Researcher: How does a small helical binder cover a surface where exposed aromatic rings lie among acidic and basic side chains? That is the problem at this site on the ASCH domain-containing protein from Photobacterium damselae.

The target sequence is: MIPLYNYIVAIKGHSSEQRIASTDIEKYVVNDDGILVERLTKTVKFEDGVVVQLEEEFEQVHYQEEGICPECWISYEVLFSPESINISPNKKHFINRCQESFWLKINKAQSA

The starting minibinder, of 72 residues, is: PTKEELALYLEIKREFFIQKGLMERLLNLHKKGEGRNPGLTQKQAVELIAYLLREGIKEFENYESNWFKKHQ

Here is the predicted structure of the unmutated complex.
Amino acid sequence: MIPLYNYIVAIKGHSSEQRIASTDIEKYVVNDDGILVERLTKTVKFEDGVVVQLEEEFEQVHYQEEGICPECWISYEVLFSPESINISPNKKHFINRCQESFWLKINKAQSA
Amino acid sequence: PTKEELALYLEIKREFFIQKGLMERLLNLHKKGEGRNPGLTQKQAVELIAYLLREGIKEFENYESNWFKKHQ
């Protein structure tokens, strides 16, 4: 059983035992009724054969207020894992980067 | 616990309550129909945010419980 955290940490560019083999990135900016929304899809293949897809969606306009973390819909999903590798959970959601950042911090504290 | 271990715990606890408050405000925003719902209905977005809030609380409570067990 390998925590999904280990793959997410690698994708975020932090120290991890999981090594990335390749990354595919697609970006779109769409105009949603006068609001610019950026969509990012990052498909990451690891050297162990695991494939994790990161999707992010956020609007660019609402960033101006201090102390408020702008809404950013983030999901990580395991698209493929070899039979010898069990990853838990298979999917993780965050609704802003602050929640993601906190989750990473608490998981790092527990792995020490 | 060391001073460093205690400081980290207090930092994480403070950040948890800040994040909990932000999530509660976001939940209320979506309940009023003022949030952005990528591919979800308002009801689905509210339910997802509420679920994530509950899961975040459970994750912190588990961390805190383990921390106190470790530093008895």
């Amino acid at each position: 059983m390998i925590p999904l955290y280990n793959y997410i940490v690698a994708i975020k560019g932090h120290s991890s035992e999981q090594r990335i083999a390749s990354t595919d990135i697609e970006k779109y900016v769409v105009n949603d009724d006068g609001i610019l929304v950026e969509r990012l899809t990052k498909t990451v293949k690891f050297e162990d054969g695991v494939v994790v897809q990161l999707e992010e969606e956020f609007e660019q306009v609402h960033y101006q207020e201090e102390g408020i973390c702008p809404e950013c819909w983030i999901s990580y999903e395991v698209l493929f894992s070899p039979e010898s590798i069990n990853i838990s959970p298979n999917k993780k959601h965050f609704i802003n980067r602050c929640q993601e950042s906190f989750w990473l911090k608490i998981n790092k504290a527990q792995s020490a | 616990p060391t001073k460093e271990e205690l400081a980290l715990y207090l930092e994480i606890k403070r950040e948890f309550f800040i994040q909990k408050g932000l999530m509660e405000r976001l939940l209320n925003l979506h309940k009023k129909g003022e949030g952005r719902n990528p591919g979800l209905t308002q009801k689905q977005a509210v339910e997802l945010i509420a679920y994530l809030l509950r899961e975040g609380i459970k994750e912190f409570e588990n961390y805190e419980s383990n921390w106190f067990k470790k530093h008895q």

Modeller: Every structure and outcome here is a prediction, with no measurement behind it. Each variant is compared with the parent sequence, meaning the best design so far.

Researcher: Should glycine in place of the binder's Glu11 count as a gain-of-binding variant?

Modeller: No, predicted binding falls sharply. Glu11, in the first helix, forms a salt bridge with target Lys105, and the variant cannot be placed reliably on the target. The lost bridge need not be the cause, since flexible glycine may destabilise the helix itself.

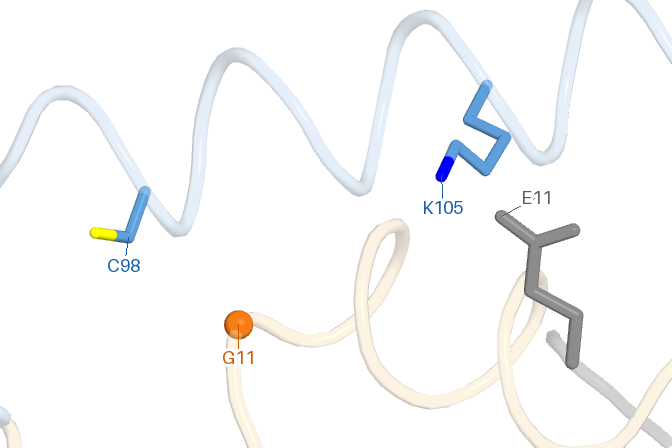
Glycine (new, orange) in place of Glu11 (old, gray), overlaid on the parent's pose, with target Cys98 and Lys105 in blue. Each close-up shows one of several predicted models, with close polar atoms joined by dashes; a bond that most other predictions lack is treated as absent in the text.

Researcher: Consider arginine in place of Ile12. Does it raise, lower or preserve binding?

Modeller: It is predicted to preserve it. Ile12, in the first helix, rests against target Phe102 and Lys105. Arginine keeps only the lysine contact, bringing like charges together, and binder Glu11 loses its salt bridge. Binder Phe60 now reaches Phe102, which may compensate. The parent sequence stays.

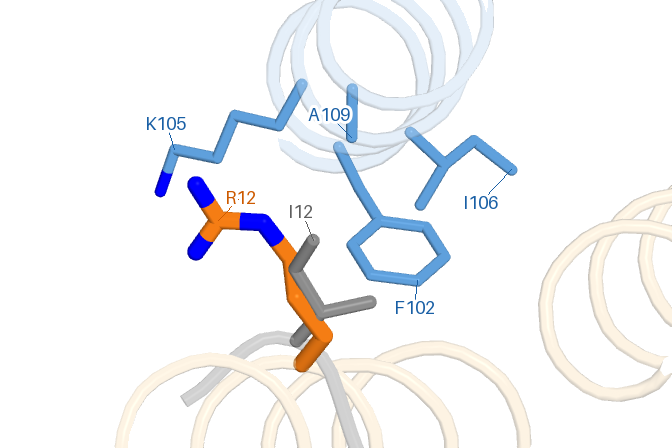
Arginine in place of Ile12, with target Phe102, Lys105, Ile106 and Ala109.

Researcher: Would a variant with glutamate in place of Lys20 improve on the parent sequence?

Modeller: No, it is a large predicted setback. Lys20, in the first helix, has no stable contact with the target, yet the variant has no dependable binding pose. The contacts do not explain this.

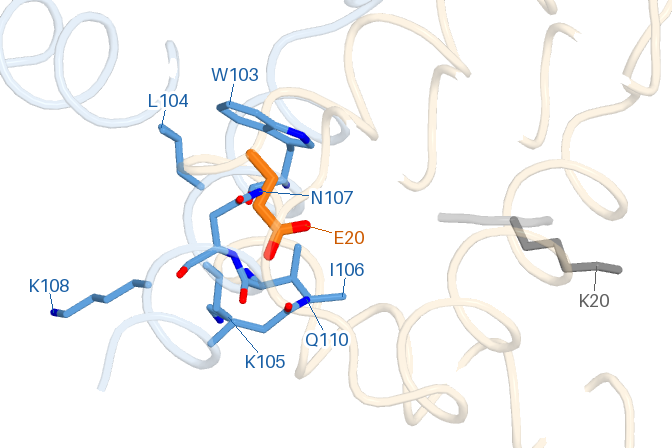
Glutamate in place of Lys20, overlaid on the parent's pose, with target Trp103, Lys105 and Ile106.

Researcher: How would binding shift with arginine in place of Glu15 and leucine in place of Phe16?

Modeller: It is expected to weaken. Both first-helix positions touch target Phe102 before and after. Arginine adds a hydrogen bond to target Ser101, but replaces the salt bridge to target Lys105 with a meeting of like charges. Binder Ile12 also shifts from target Phe102 to Ile106. Repulsion or the loss of an aromatic ring could be responsible, and this pair cannot separate them.

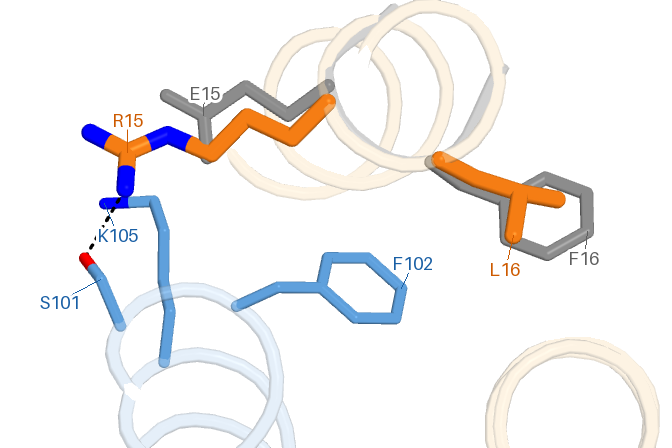
Arginine in place of Glu15 and leucine in place of Phe16, with target Ser101, Phe102 and Lys105.

Researcher: Is phenylalanine in place of Leu40 favourable or unfavourable for binding?

Modeller: Neither; it looks neutral in the model. Either side chain at this loop position lies against target Trp73, so the ring apparently offers little extra. Binder Arg36 loses its salt bridge to target Asp32, and the substitution is not kept.

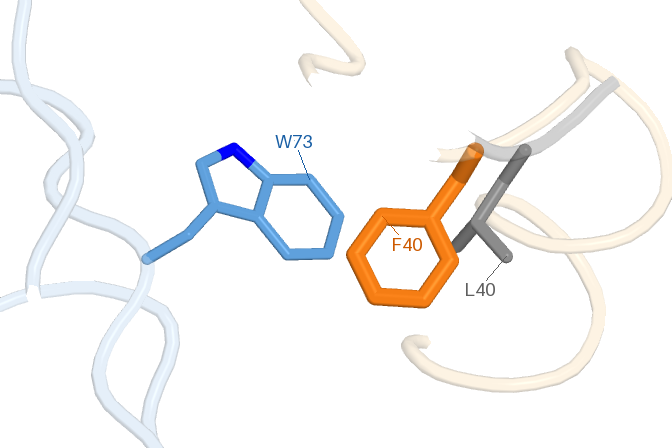
Phenylalanine in place of Leu40, with target Trp73.

Researcher: Does asparagine in place of Leu52 qualify as a gain of binding?

Modeller: No, predicted binding is about the same. Leu52, in the second helix, leans on target His93. Asparagine instead makes hydrogen bonds to that residue's backbone and to target Gln99, while binder Arg36 loses its backbone hydrogen bond to target Trp73. Polar groups must shed water to pair up, so the exchange may simply break even. Leucine stays.

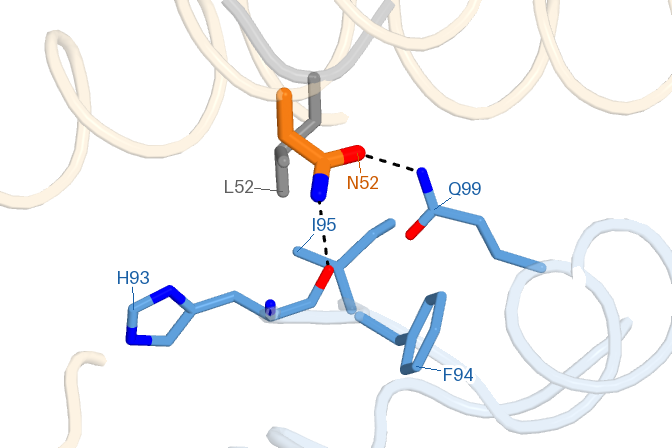
Asparagine in place of Leu52, with target His93, Phe94, Ile95 and Gln99.

Researcher: Take valine in place of Gln19. Is binding raised, lowered or preserved?

Modeller: Raised, according to the prediction. Gln19, in the first helix, touches target Cys98 and Phe102, whereas valine sits against Cys98 and Gln99. Binder Leu22 now also reaches Cys98, and binder Phe60 reaches Phe102. A compact nonpolar side chain probably lets its neighbours settle around this hydrophobic patch. This variant becomes the parent sequence.

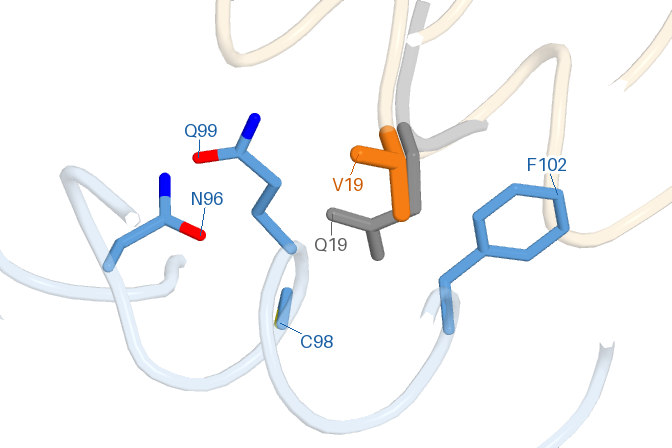
Valine in place of Gln19, with target Asn96, Cys98, Gln99 and Phe102.

Researcher: Would switching to glutamine in place of Leu22 and tyrosine in place of His30 improve the binder?

Modeller: No, it is modelled as a lateral change. In the first helix, Leu22 contacts target Cys69 and Cys98. Glutamine keeps Cys69 and trades Cys98 for target Ile68 and a hydrogen bond to the backbone of target Gly67. Tyrosine retains histidine's hydrogen bond to target Glu71 and also touches target Trp73. The substitutions may each be neutral or may cancel, and neither is carried forward.

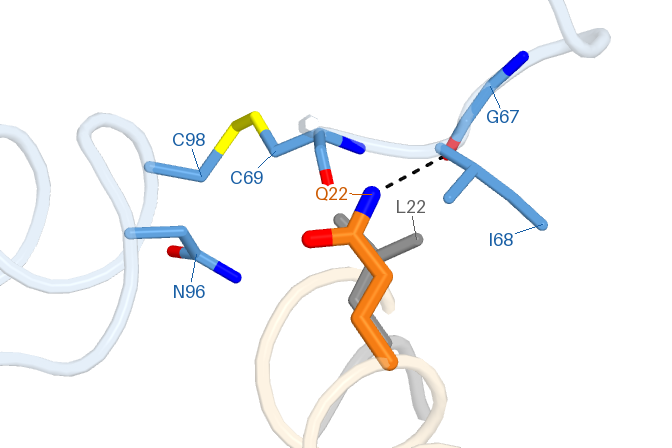
Glutamine in place of Leu22, with target Gly67, Ile68, Cys69 and Cys98.

Researcher: What happens to binding if the binder takes on alanine in place of Phe60?

Modeller: It is predicted to weaken. From the second helix, Phe60 covers target Phe102 and Ile106. Alanine makes no lasting contact, and binder Tyr63 loses Ile106 as well. A methyl group seems too small to shield this nonpolar stretch of the target's helix.

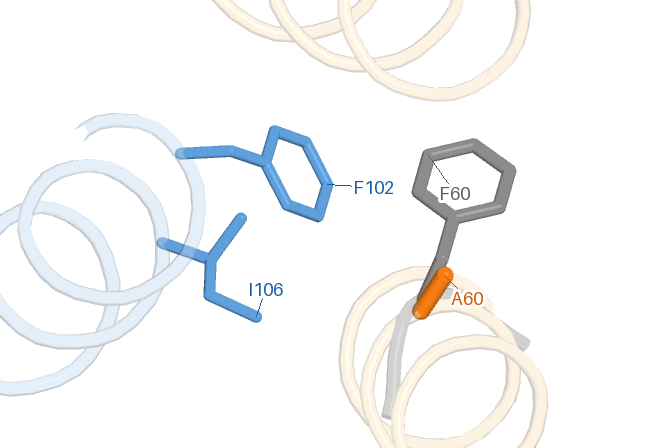
Alanine in place of Phe60, with target Phe102 and Ile106.

Researcher: State whether asparagine in place of His30 is favourable or unfavourable.

Modeller: Strongly unfavourable, as computed. The hydrogen bond to target Glu71 disappears, and binder Ile12, Leu22 and Leu26 each lose a contact along the first helix, although binder Leu52 gains target Ile95. Histidine and tyrosine both reach Glu71, so asparagine is probably too short to anchor this end of the helix.

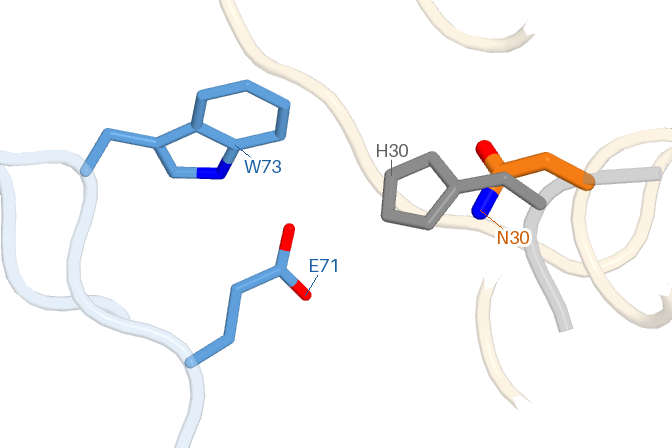
Asparagine in place of His30, with target Glu71 and Trp73.

Researcher: Do tyrosine in place of Pro38 and leucine in place of Tyr63 make a gain-of-binding variant?

Modeller: No, it loses much of its predicted binding. Pro38, in the loop, touches target Glu57. Tyrosine spreads further, over target Val37, Phe58, Glu71 and Trp73, and hydrogen-bonds to the backbone of target Glu59. In the second helix, Leu63 keeps target Ile106 and Gln110, though binder Phe60 loses Ile106. The contacts hardly explain so large a drop. Proline's rigidity may matter, but neither substitution is isolated.

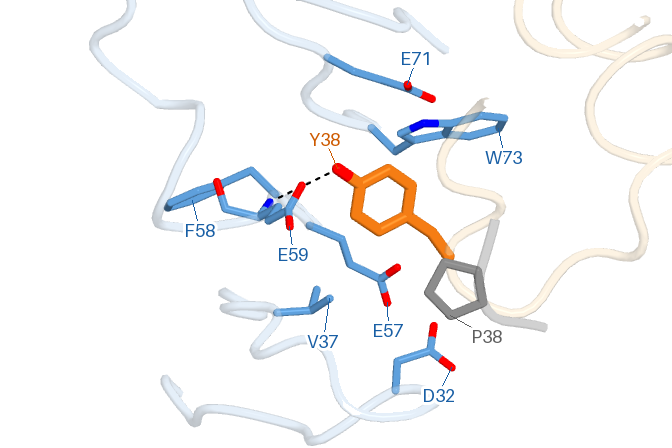
Tyrosine in place of Pro38, with target Val37, Glu57, Phe58, Glu59, Glu71 and Trp73.

Researcher: Consider arginine in place of Glu15 with lysine in place of Arg36. Do they raise, lower or preserve binding?

Modeller: They lower it greatly in the prediction, leaving no trustworthy pose. In the parent sequence, Glu15 pairs with target Lys105, while Arg36 in the loop pairs with target Glu59 and touches target Ile35. Both variants carrying Arg15 fare worse, which suggests charge repulsion, but each has a second substitution that could contribute.

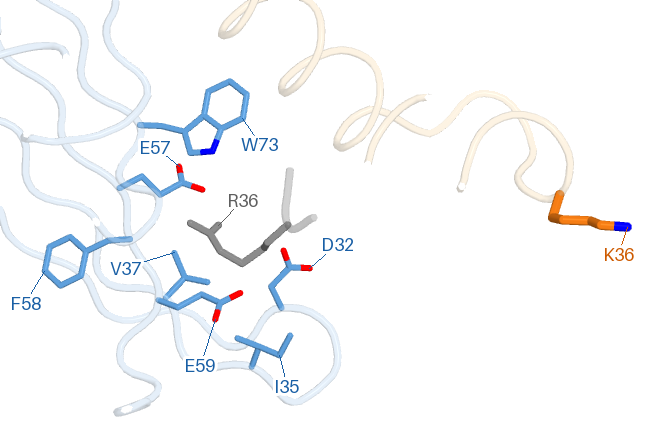
Lysine in place of Arg36, overlaid on the parent's pose, with target Asp32, Ile35 and Glu59.

Researcher: Would adopting lysine in place of Asn37 give a better binder?

Modeller: Yes, it is a predicted improvement. Asn37, in the loop, has no regular partner on the target. Lysine forms a salt bridge with target Glu57 and lies along target Trp73, so its charged tip and hydrocarbon stem appear to suit an acid beside a ring. Binder Leu26 gains target Asn96, while binder Leu40 and Phe60 let go of Trp73 and target Phe102 respectively. Lys37 joins Val19 in the parent sequence.

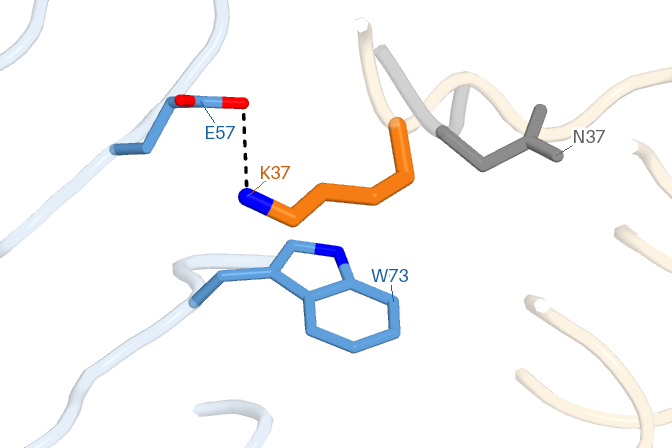
Lysine in place of Asn37, with target Glu57 and Trp73.

Researcher: How would binding respond to aspartate in place of Lys37?

Modeller: It is expected to weaken severely, and the model cannot place the binder with confidence. Aspartate cannot reproduce the salt bridge to target Glu57 and probably repels it, while offering target Trp73 little nonpolar surface.

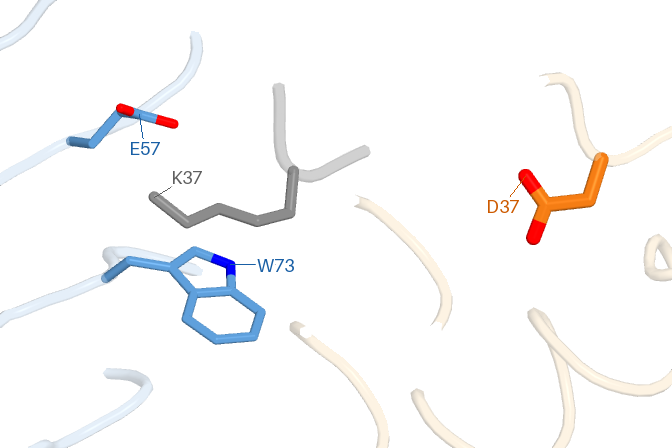
Aspartate in place of Lys37, overlaid on the parent's pose, with target Glu57 and Trp73.

Researcher: Is glycine in place of Asn66 favourable or unfavourable?

Modeller: Neither; the prediction is neutral. Asn66, late in the second helix, only grazes target Gln110, and glycine gives that up. Binder Phe60 regains target Phe102, while binder Leu22 and Tyr63 each lose a contact. Flexibility may cost little at the edge of the interface. The parent sequence is unchanged.

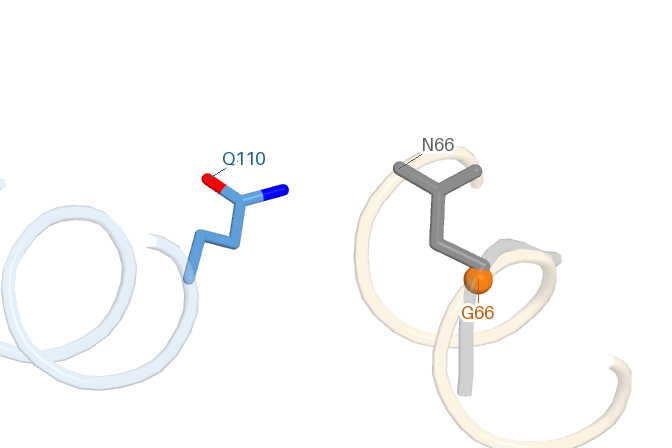
Glycine in place of Asn66, with target Gln110.

Researcher: Should arginine in place of Glu11 be considered a gain of binding?

Modeller: No, computed binding holds about level. The salt bridge to target Lys105 goes, and arginine finds no new partner, so that bridge looks dispensable. Glutamate and arginine both suit helices, which suggests that glycine's heavy cost here comes from the backbone. Glu11 stays.

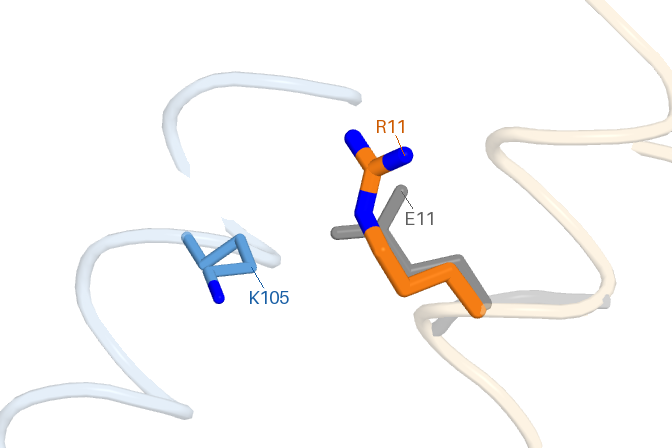
Arginine in place of Glu11, with target Lys105.

Researcher: Take arginine in place of Lys37. Does binding rise, fall or hold?

Modeller: It falls in the model. Arginine still touches target Trp73 but misses the salt bridge to target Glu57, and binder Leu26, His30 and Pro38 each lose a contact. Positive charge alone seems insufficient, perhaps because the broad guanidinium group fits less well than lysine's amine.

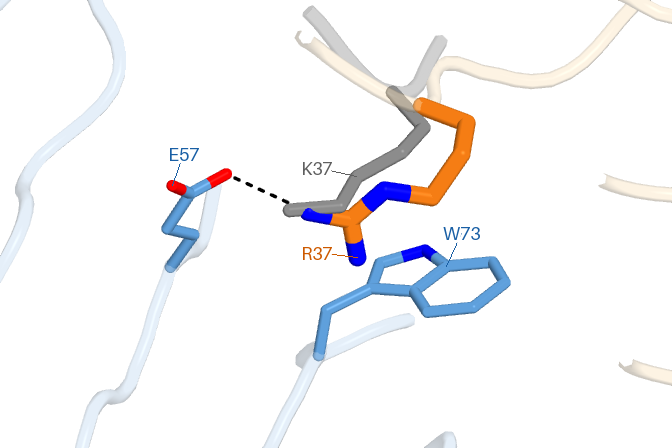
Arginine in place of Lys37, with target Glu57 and Trp73.

Researcher: Would arginine in place of Leu29 and phenylalanine in place of Leu48 improve on the parent sequence?

Modeller: Yes, predicted binding improves. Leu29, in the first helix, has no persistent target contact, whereas arginine forms a salt bridge with target Glu71. In the second helix, phenylalanine keeps leucine's contact with target Trp73 and adds target His93. Binder Leu40 returns to Trp73, and binder Tyr63 leaves target Ile106. Charge pairing, aromatic packing or both may account for the gain, and both substitutions are kept.

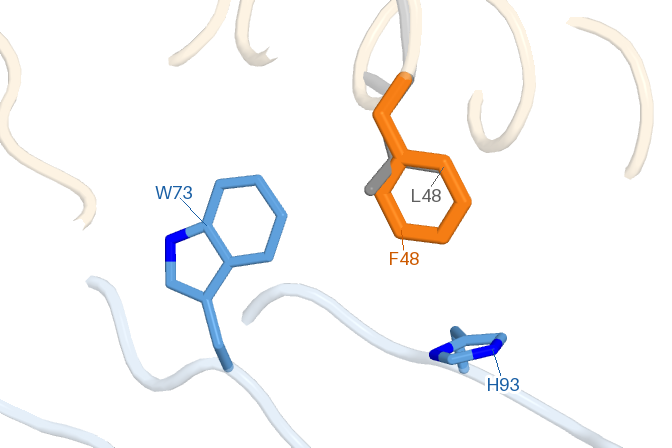
Phenylalanine in place of Leu48, with target Trp73 and His93.

Researcher: Which design ranks best overall?

Modeller: The one carrying Val19, Arg29, Lys37 and Phe48. Its predicted binding is far better than the start's, and its interface is modelled with confidence.

Its sequence is: PTKEELALYLEIKREFFIVKGLMERLLNRHKKGEGRKPGLTQKQAVEFIAYLLREGIKEFENYESNWFKKHQ

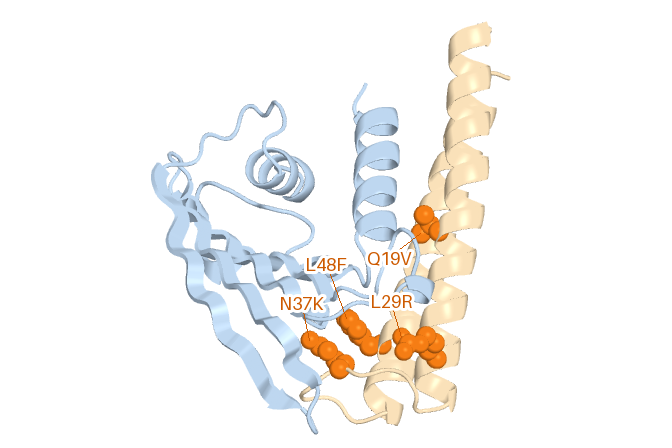
The final complex, with the target pale blue, the binder pale orange and side chains that differ from the start as orange spheres.

Researcher: What does this target want from a binder?

Modeller: The predictions favour nonpolar cover for two patches. Around target Cys98 and Phe102, that means a compact Val19 alongside binder Ile12, Phe16 and Leu22. Around target Trp73, His93 and Ile95, it comes from binder Leu40, Phe48 and Ile49. Phenylalanine also beats alanine at binder position 60, although it has no stable contact in the final complex.

They also favour polar groups with the right reach: lysine specifically at 37 for target Glu57, and a hydrogen-bonding ring at 30 for target Glu71. Binder Glu15, Arg29 and Arg36 meet opposite charges, but like Phe48 they are only assessed in paired substitutions.

The changes to avoid are glycine at binder position 11, an acid at 20 or 37, a short side chain at 30 and, less certainly, arginine at 15 or the loss of Pro38. Positions 12, 40, 52 and 66 tolerate the alternatives tried, and extra contacts alone do not ensure better predicted binding.